Heavy- and light-chain substitutions in an antibody Fv against a DUF1450 domain-containing protein

A cysteine in a glycine-rich loop is the most distinctive feature of the site studied here, because both chains of the antibody rest against it. The target is a DUF1450 domain-containing protein from Thermococcaceae, and the binder is an Fv with one heavy and one light variable domain. No laboratory measurements enter this account: structures and binding outcomes alike are computed.

Target sequence: MKAEVCEYCAGDNLERIKSILESKGHEVEVTGCIGLCAKYGCGRINVKIGEKEISVESLEEFKRTVEAL
Starting design, heavy chain then light chain: VH: EVKLVESGGGLVKPGGSLKLSCAASGFTFSSYEMSWVRQTPEKRLEWVVSIYSNGAETYLDSVKGRFTVSRDNARNILYLQMTSLRSEDTAMYFCARWNWKYTPTGEPSVVWGAGTSVTVSS VL: DVLMTQTPLSLPVSLGDQASISCRSSQTRLYKNFRPFVDWFLQKPGQSPKLLIYKTSNRASGVPDRFSGSGSGTDFTLKISRVEAEDLGVYYCFQFNPLSSTFGGGTKLEIK

A model of the two together, with the target as the first chain:
């Protein structure tokens, strides 16, 4: 699926977030702000996969969440 | 052909209210972050409010509780309800469309209206 | 809140001069993952602000190569290598923050 990753939210985690998503077959689009951290909290990992919005505290939690999809 | 046209500005006394409108055309309004940005008589620019396509609203601290942003996606109108106006709210108010999402180079797309003037004076 | 301190406030030049404008952010980080960038806008008399530089150092479409941006951390600079009459106006630095974006105070570039 198409996954949208805000580079502001991702920060230094950007390449790791992309790798996790690509390992599950998602096509990653790196974008500017789409409002995820305004909705769910800044400083979290916030990603949109298709219409699904994911907000988690850590890369470890992110990996588990993406793998369960 | 993207157009943003602001209206509703005027002269109002301190403590008064105004509602600004921004009519948008030439793009899929519901898909974009929309903002109000103001320019004071001293030529300072201040970001005032944003409303995202996902419904999240963010506000400049000094206007929280006094200003409310809203959007009518069916009519392509952005609103700013202002209450408890103060002299420091005197400014030209611009409607702006901010977008990082759809440029091929990662260049942000920023579109401004011409602005509507708000004067808060005794 | 982030404060963007922009210097100088007024920059008188002769045509053909090099001009340099500084912008300092009051914060190195807002959030542990936040990746700071600074954009630069020019507002010519009677016009809306127009984007010149995005993500600190990238020229927007149609911006002449005499404009360049640089910086990191809290310190950012806009340079104009040879000022032309069309460059006159007010320059603003801008730092995007999803919860509260901030403009610098502006620098008026004007003829001596």
């Amino acid at each position: 699926m198409k996954a949208e990753v805000c580079e502001y939210c991702a920060g230094d985690n950007l390449e790791r977030i992309k790798s996790i998503l690509e390992s599950k077959g998602h096509e990653v689009e790196v974008t500017g702000c789409i409002g995820l951290c305004a909705k769910y909290g800044c400083g979290r990992i916030n990603v949109k996969i298709g219409e699904k919005e994911i907000s988690v505290e850590s890369l470890e939690e992110f990996k588990r969440t993406v793998e369960a999809l | 052909e993207v157009k943003l046209v602001e209206s509703g500005g005027g002269l109002v006394k301190p403590g008064g209210s105004l509602k600004l409108s921004c009519a948008a055309s030439g793009f899929t309004f519901s898909s974009y972050e929309m903002s109000w940005v103001r320019q004071t008589p001293e030529k300072r620019l201040e970001w005032v409010v944003s409303i995202y396509s996902n419904g999240a609203e963010t506000y400049l601290d000094s206007v929280k509780g006094r200003f409310t942003v809203s959007r009518d996606n069916a009519r392509n109108i952005l609103y700013l309800q202002m209450t408890s106006l103060r002299s420091e709210d005197t400014a030209m108010y611009f409607c702006a469309r901010w977008n990082w999402k759809y440029t091929p180079t990662g260049e942000p797309s920023v579109v401004w209206g011409a602005g509507t003037s708000v004067t808060v004076s005794s | 809140d982030v404060l963007m301190t922009q210097t100088p406030l007024s920059l008188p030049v002769s045509l053909g001069d090099q001009a340099s404008i500084s912008c300092r952010s009051s914060q190195t980080r807002l959030y542990k993952n936040f990746r700071p960038f600074v954009d630069w806008f020019l507002q010519k008399p009677g016009q809306s602000p127009k984007l010149l530089i995005y993500k600190t150092s990238n020229r927007a479409s149609g911006v002449p190569d005499r404009f360049s941006g640089s910086g990191s951390g809290t310190d950012f600079t806009l340079k104009i290598s040879r000022v032309e009459a069309e460059d006159l106006g007010v320059y603003y630095c801008f730092q995007f923050n999803p919860l509260s974006s901030t403009f610098g105070g502006g620098t008026k570039l004007e003829i001596k």

Residues are numbered sequentially along each chain, not by an antibody scheme. The cysteine is target Cys33, in the loop Gly32 to Gly35. Around it lie a helix carrying Glu7, Tyr8 and Cys9, a second helix with Cys37, Ala38 and Lys39, and a strand with Val30 and Thr31. In the starting model, heavy Tyr52 and light Phe96 both contact Cys33. Heavy Asn54 hydrogen-bonds through its side chain to the backbone of Gly35, heavy Lys101 forms a salt bridge with Glu4, and light Lys55 forms one with Glu7. Light Phe34 and Phe37 cover Tyr8. Each variant below is compared with the incumbent, the best design so far.

The first variant carries heavy Y52H, in the second heavy-chain loop. Tyr52 lies against target Cys33, Gly35 and Ala38. The predicted affinity class for Y52H is unaltered, and the starting design remains the incumbent. His52 keeps only the contact with Gly35. Histidine is also an aromatic ring, which may be enough here, although the lost contacts alone would suggest a cost.

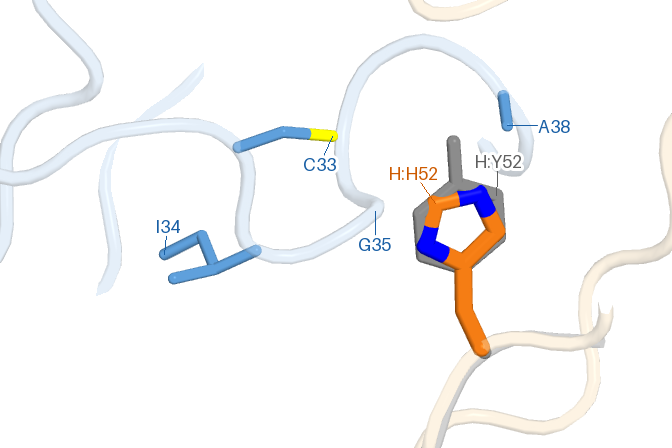
Close-up of heavy Y52H with target Cys33, Ile34, Gly35 and Ala38; the old side chain is gray, the new one orange and the target's residues blue. Each close-up shows one of several predicted models, with close polar atoms joined by dashes; the text goes by what most predictions agree on, which may be fewer bonds.

The next variant combines heavy N54Y with light L99I. Asn54 bonds to the backbone of Gly35 and contacts Lys39; light Leu99 touches Ala38 and Cys42. Swapped into the incumbent, the pair is predicted to impair binding severely, and it is not carried forward. Tyr54 keeps the hydrogen bond and adds contact with Gly35, while Ile99 loses Ala38. Heavy Tyr52 also leaves Cys33, and heavy Ala56 leaves Ala38 and Lys39. The bulkier tyrosine may disturb these neighbors, but the pair does not separate the two effects.

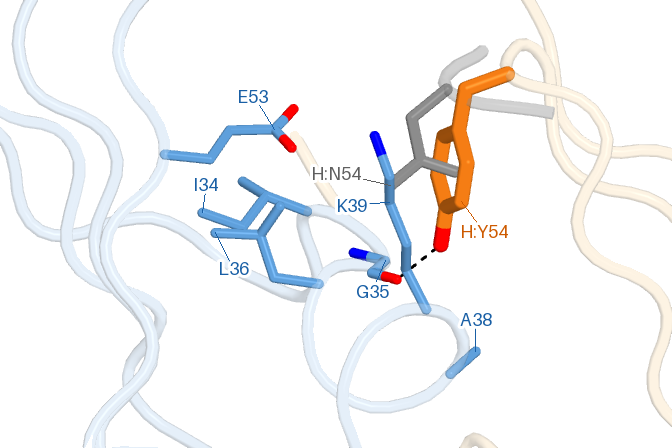
Close-up of heavy N54Y with target Ile34, Gly35, Leu36, Ala38, Lys39 and Glu53.

Heavy N54I is then joined with light F96S. Asn54 has the contacts just described, and light Phe96 lies on Tyr8 and Cys33. With N54I + F96S introduced, the predicted affinity of the binder holds steady, and the incumbent stays. Ile54 gives up the hydrogen bond but spreads over Gly35, Leu36, Lys39, Lys48 and Glu53. Ser96 retains only a hydrogen bond from its own backbone to Tyr8. The wider contact of isoleucine may offset the lost aromatic ring, though neither effect is isolated.

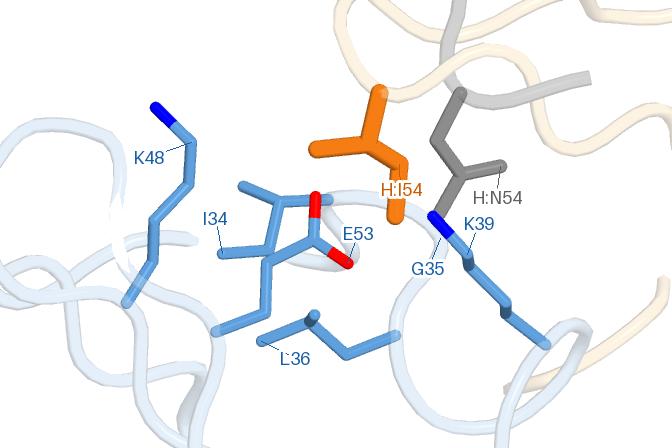
Close-up of heavy N54I with target Ile34, Gly35, Leu36, Lys39, Lys48 and Glu53.

A single substitution follows in the third heavy-chain loop: T103R. Thr103 has no steady contact with the target. The predicted outcome for binding is an improvement, and the T103R design becomes the incumbent. Arg103 only grazes Glu7 and Tyr8, while heavy Lys101 gains contact with Thr31 and a backbone-to-backbone hydrogen bond with Gly32. A positive charge near acidic Glu7 is a plausible reason for the gain.

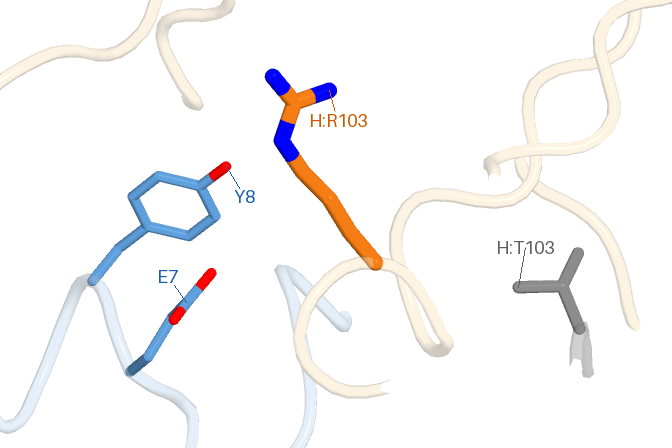
Close-up of heavy T103R with target Glu7 and Tyr8, the old binder laid onto the new pose.

Three substitutions come next: heavy Y52R, heavy R103V and light F96L. Tyr52 contacts Cys33, Gly35 and Ala38, Arg103 lightly touches Glu7 and Tyr8, and Phe96 covers Tyr8 and Cys33. For Y52R + R103V + F96L, the binding verdict is a prediction of much weaker binding, and the incumbent stays. The model does not settle on a trustworthy placement, so no new contacts can be read. Placing a charge at position 52 while removing one at position 103 may be unfavorable, but the set cannot show which substitution matters.

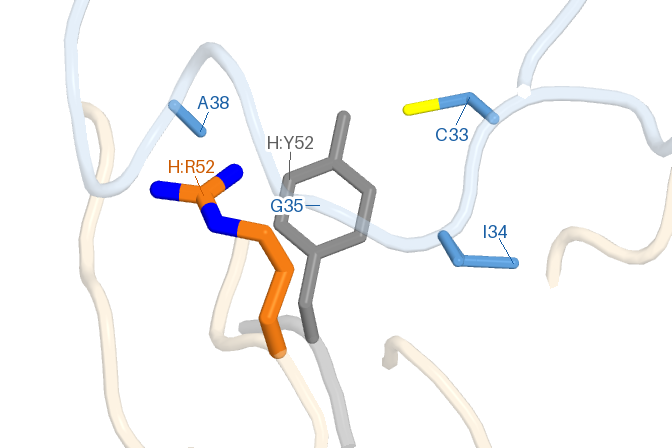
Close-up of heavy Y52R with target Cys33, Ile34, Gly35 and Ala38, the variant laid onto the earlier design's pose.

Another triple stays within the third heavy-chain loop: W100R, P104N and T105Y. Trp100 lightly touches Gly32 and Cys33, Pro104 contacts Glu7, Thr31 and Gly32, and Thr105 touches nothing steadily. The predicted affinity class for W100R + P104N + T105Y is improved, and this design becomes the incumbent. Arg100 contacts Gly32 and Cys33 and shares a backbone-to-backbone hydrogen bond with Gly32. Asn104 reaches Glu29 and bonds through its side chain to the backbone of Val30. Tyr105 covers Leu14 and Val30 and pairs with Val30 backbone to backbone. Heavy Tyr102 also gains hydrogen bonds to Glu7 and Thr31. The added polar contacts along the strand probably help, with credit shared among the three.

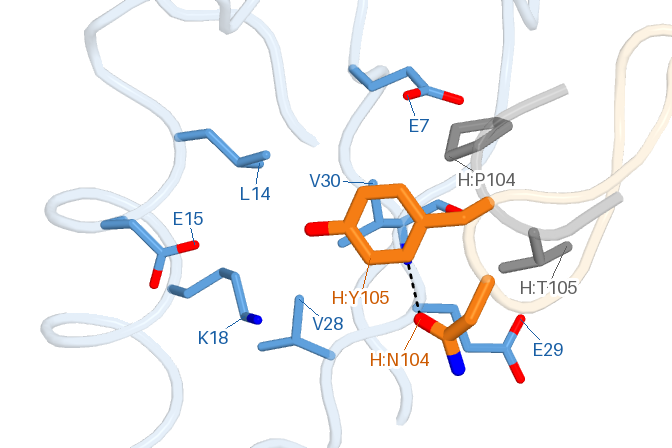
Close-up of heavy P104N and T105Y with target Glu7, Leu14, Glu15, Lys18, Val28, Glu29 and Val30, the old binder laid onto the new pose.

The following variant pairs heavy Y52W with heavy Y102R. Tyr52 has its usual contacts, while Tyr102 hydrogen-bonds to Glu7, to Thr31 and to the backbone of Gly32, and contacts Glu7, Thr31 and Gly32. Swapped into the incumbent, Y52W + Y102R is predicted to impair binding, and it is set aside. Trp52 keeps the old contacts and adds Ile34. Arg102 merely skims Val30, Thr31 and Gly32, without the hydrogen bonds, and Asn104 and Tyr105 lose theirs to Val30. The loss of polar contacts around position 102 is the likelier cause, but the pair does not prove it.

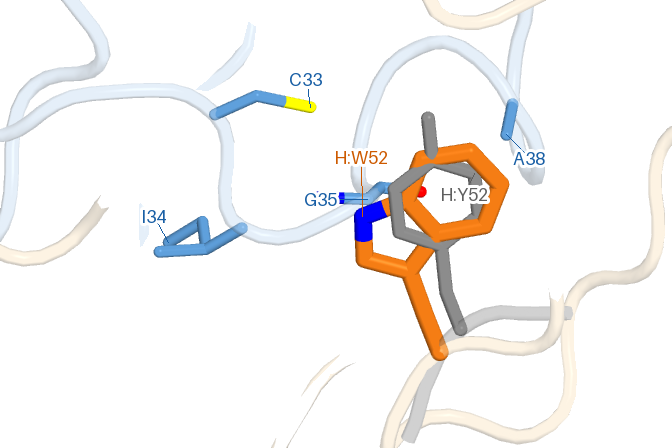
Close-up of heavy Y52W with target Cys33, Ile34, Gly35 and Ala38.

Heavy R100L is next combined with light N33D. Arg100 contacts Gly32 and Cys33 and pairs with the Gly32 backbone; light Asn33 pairs backbone to backbone with Asp12. With R100L + N33D introduced, the predicted affinity of the binder falls, and the incumbent stays. The whole pose shifts. Leu100 keeps Cys33, now with a backbone hydrogen bond, while Asp33 sits close to Asp12. Tyr102 loses its hydrogen bonds to Glu7 and Thr31. Repulsion between two acidic residues may contribute, although R100L could also be responsible.

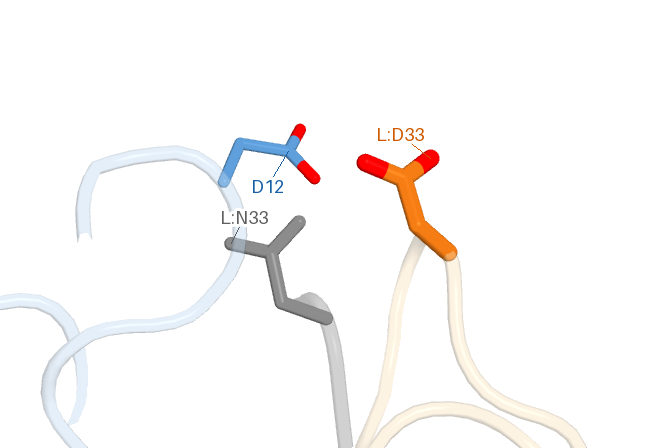
Close-up of light N33D with target Asp12, the old binder laid onto the new pose.

Heavy R103K then comes with light R29H. In the current model Arg103 lies against Glu29, and light Arg29 forms a salt bridge with Asp12. The predicted outcome for binding is no change, and the incumbent stays. Lys103 still contacts Glu29, whereas His29 has no steady contact. Lysine preserves the positive charge at position 103, which may explain why little is lost there; the missing salt bridge at position 29 carries no visible net cost in this pair.

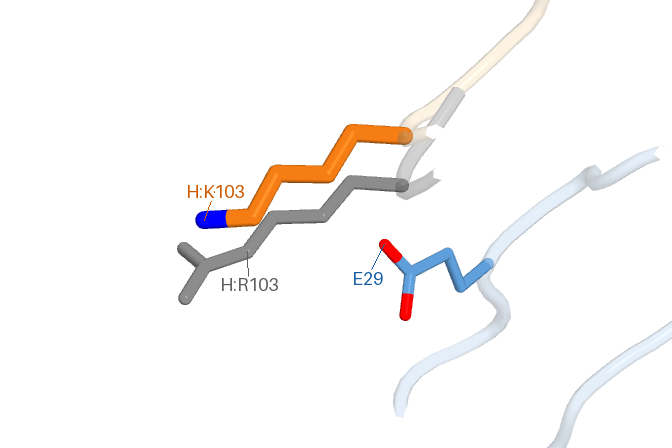
Close-up of heavy R103K with target Glu29.

Heavy Y52K and light P98L form the next pair. Tyr52 contacts Cys33, Gly35 and Ala38, and light Pro98 contacts Cys33 and Cys37. For Y52K + P98L, the binding verdict is again a prediction, here of a large loss, and the incumbent stays. No reliable placement emerges, so the new contacts remain unknown. Lysine swaps an aromatic ring for a charge beside small, uncharged residues, a plausible penalty that the leucine substitution prevents from being isolated.

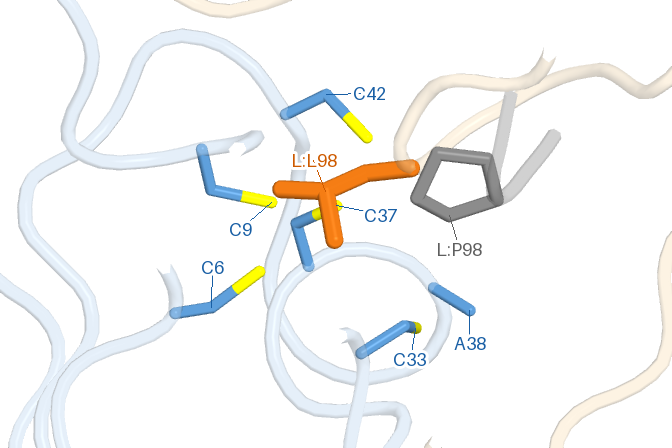
Close-up of light P98L with target Cys6, Cys9, Cys33, Cys37, Ala38 and Cys42, the variant laid onto the earlier design's pose.

Heavy N54S is paired with light F96I. Asn54 contacts Gly35 and bonds to its backbone, and Phe96 covers Tyr8 and Cys33. The predicted affinity class for N54S + F96I is badly compromised, and the incumbent stays. Ser54 only brushes Ile34, Gly35, Leu36, Lys39 and Glu53, without the hydrogen bond, and Ile96 keeps Tyr8 but loses Cys33. Tyr52 and Ala56 both leave Ala38. Serine is smaller than asparagine and may make too little contact, though the loss of the aromatic ring is confounded with it.

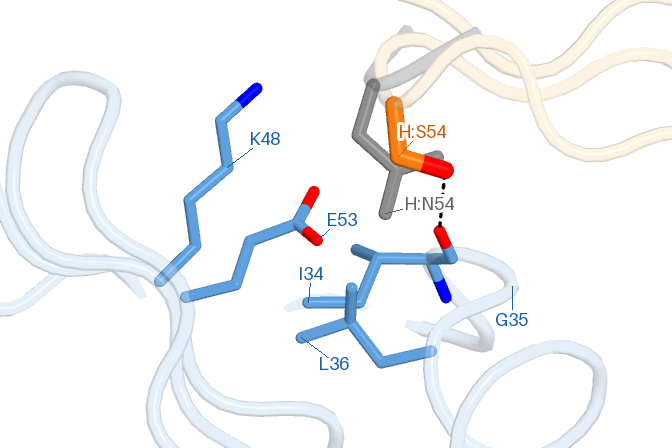
Close-up of heavy N54S with target Ile34, Gly35, Leu36, Lys48 and Glu53, the old binder laid onto the new pose.

Three light-chain substitutions are made together: Y31G, N33P and P98K. Tyr31 contacts Cys42 and Gly43, Asn33 pairs with the Asp12 backbone, and Pro98 contacts Cys33 and Cys37. Swapped into the incumbent, Y31G + N33P + P98K is predicted to impair binding greatly, and it is rejected. Gly31 touches nothing, and Pro33 grazes Gly11 and Asp12 without the hydrogen bond. Lys98 contacts Tyr8, Cys37 and Cys42. Light Arg35 also loses its hydrogen bonds to Tyr8 and Gly11. The combined loss of an aromatic side chain and several polar contacts probably matters, with no single culprit identified.

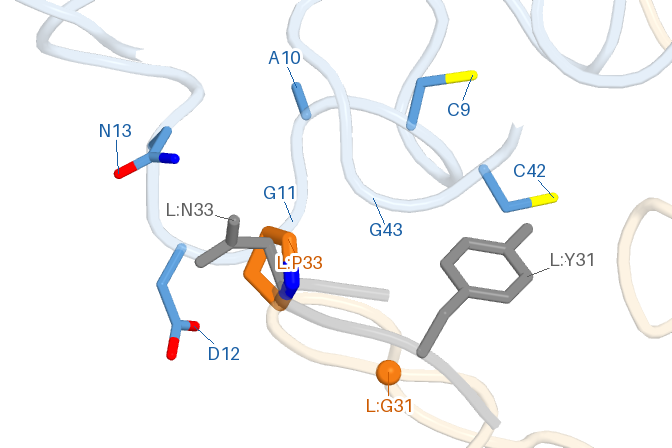
Close-up of light N33P and Y31G with target Cys9, Ala10, Gly11, Asp12, Asn13, Cys42 and Gly43.

Heavy T58L is tested alone. Thr58 sits at the margin of the site and touches Ala38 only lightly. With T58L introduced, the predicted affinity of the binder falls sharply, and the incumbent stays. Leu58 has no steady contact. Arg103 gains a salt bridge with Glu29, while light Pro98 leaves Cys33. These modest changes do not explain so large a drop.

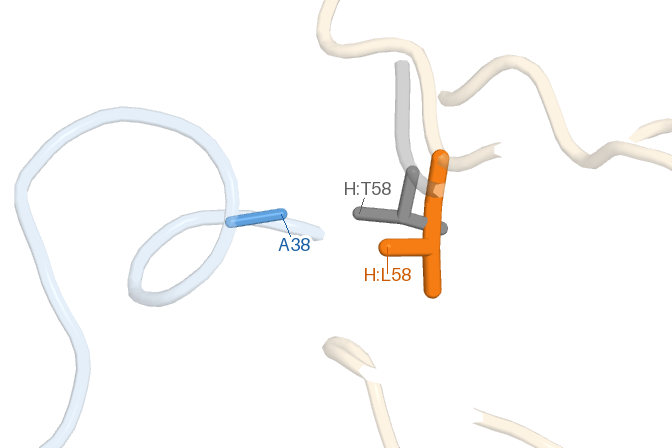
Close-up of heavy T58L with target Ala38.

Heavy S53A is joined with light L99Q. Ser53 has no steady target contact, and Leu99 lies against Cys42. The predicted outcome for binding is an improvement, and the pair is carried forward as the incumbent. Ala53 still touches nothing, and Gln99 rests loosely near Cys37, Ala38 and Cys42. Nearby, heavy Thr58 gains Ala38 and light Phe34 gains Cys9 and Cys37, while Pro98 loses Cys33. The neighbors' added contacts may account for the gain, but it cannot be assigned to either substitution.

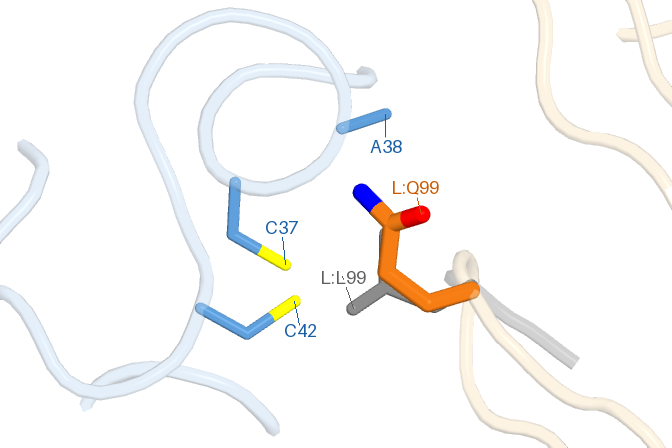
Close-up of light L99Q with target Cys37, Ala38 and Cys42.

Heavy Y102K is a single substitution. Tyr102 hydrogen-bonds to Glu7, Thr31 and the Gly32 backbone, and contacts Val30, Thr31 and Gly32. For Y102K, the binding verdict is a predicted worsening, and the incumbent stays. Lys102 retains only a backbone-to-backbone hydrogen bond with Gly32, and Tyr105 loses Leu14. Lysine has the charge to suit Glu7 but no aromatic ring, and the lost contacts plausibly outweigh that charge.

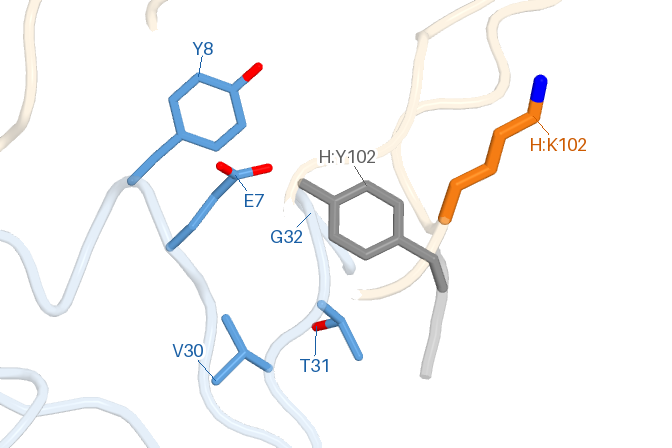
Close-up of heavy Y102K with target Glu7, Tyr8, Val30, Thr31 and Gly32.

Heavy N54S now appears with heavy A56L. Asn54 bonds to the Gly35 backbone and contacts Gly35 and Lys39; Ala56 contacts Ala38 and Lys39. The predicted affinity class for N54S + A56L is severely compromised, and the incumbent stays. Ser54 makes no steady contact, while Leu56 keeps both of alanine's. Tyr52 leaves Cys33 and Thr58 leaves Ala38. The missing hydrogen bond at position 54 is a likely contributor, though the larger leucine may also disturb its neighbors.

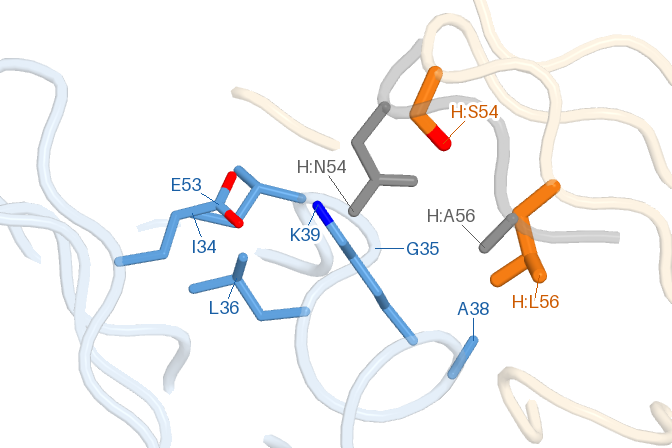
Close-up of heavy A56L and N54S with target Ile34, Gly35, Leu36, Ala38, Lys39 and Glu53.

Heavy N104P is combined with light P98V. Asn104 now touches Val30 only lightly, and Pro98 contacts Cys37, Ala38 and Cys42. Swapped into the incumbent, N104P + P98V is predicted to impair binding, and it is not kept. Pro104 skims Glu29, and Val98 trades Cys42 for Cys33. Thr58 loses Ala38, and Tyr102 loses Val30 and its backbone hydrogen bond to Thr31. The weakened contacts of Tyr102 may explain the decline, but the source within the pair is unresolved.

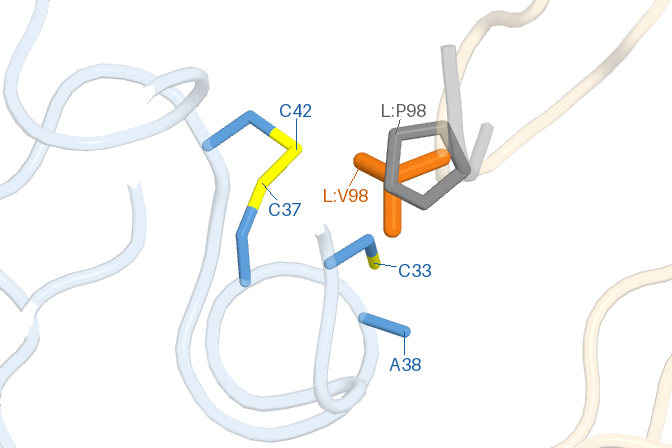
Close-up of light P98V with target Cys33, Cys37, Ala38 and Cys42.

Heavy R100K stands alone. Arg100 contacts Gly32 and Cys33, and its backbone hydrogen-bonds to Thr31 and Gly32. With R100K introduced, the predicted affinity of the binder falls steeply, and the incumbent stays. Lys100 barely meets Gly32 and Cys33 and makes neither hydrogen bond. Tyr102 again loses Val30 and its backbone bond to Thr31. Because lysine keeps the positive charge, charge alone does not seem to be what arginine supplies.

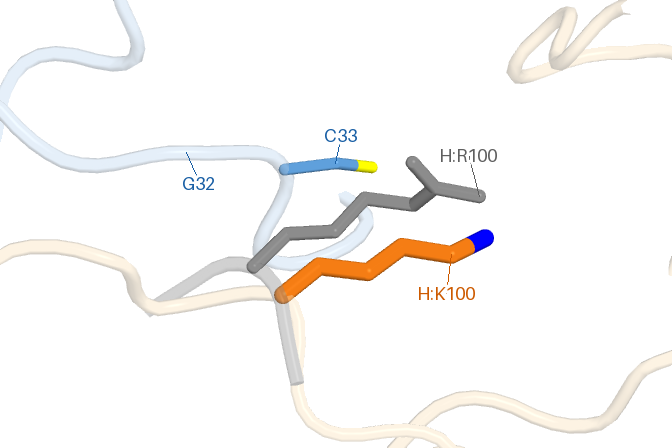
Close-up of heavy R100K with target Gly32 and Cys33.

The best design overall is therefore the one carrying heavy S53A, W100R, T103R, P104N and T105Y with light L99Q. It is predicted to bind far better than the starting design, and its modelled interface is confident.

Final design, heavy chain then light chain: VH: EVKLVESGGGLVKPGGSLKLSCAASGFTFSSYEMSWVRQTPEKRLEWVVSIYANGAETYLDSVKGRFTVSRDNARNILYLQMTSLRSEDTAMYFCARWNRKYRNYGEPSVVWGAGTSVTVSS VL: DVLMTQTPLSLPVSLGDQASISCRSSQTRLYKNFRPFVDWFLQKPGQSPKLLIYKTSNRASGVPDRFSGSGSGTDFTLKISRVEAEDLGVYYCFQFNPQSSTFGGGTKLEIK

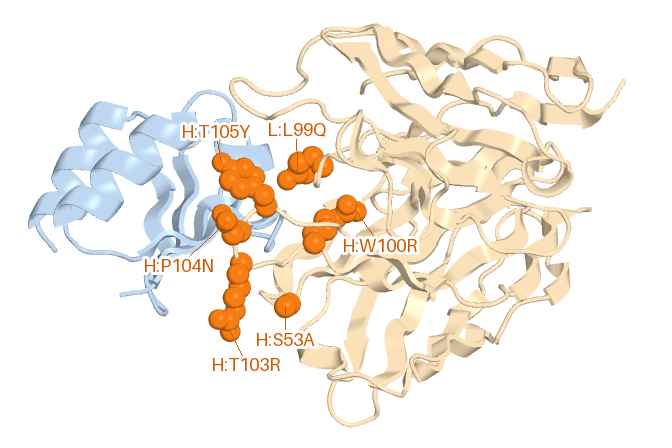
The whole final complex, with the target pale blue, the binder pale orange and the side chains that differ from the start shown as orange spheres.

The predictions favor a binder whose third heavy-chain loop follows target residues Glu29 to Cys33. Position 100 favors arginine: lysine alone is much worse, and leucine falls in a pair. Position 102 favors tyrosine, which combines an aromatic ring with hydrogen bonds; lysine alone is worse. Position 103 favors a positive charge near Glu7 and Glu29, with arginine helping alone and lysine holding steady in a pair. Asn104 and Tyr105 arrive in a successful triple, so their separate value is unknown.

In the second heavy-chain loop, position 52 suits an aromatic side chain. Histidine is tolerated, tryptophan falls in a pair, and sets with lysine or arginine fare much worse, so a charge there is best avoided. Position 54 favors asparagine bonded to Gly35. Isoleucine holds steady in one pair, but both pairs with serine lose heavily. Threonine is favored at position 58, where leucine alone is costly, and small Ala56 is the safer choice.

On the light chain, Phe34 and Phe37 cover the Tyr8 helix, and Lys55 answers Glu7 with opposite charge. Phe96 and Pro98 are best kept, although the evidence comes only from combinations and serine at position 96 is tolerated in one. Position 33 lies near Asp12, so an acidic residue is a doubtful choice there. Gln99 belongs to a successful pair, and its own contribution remains open.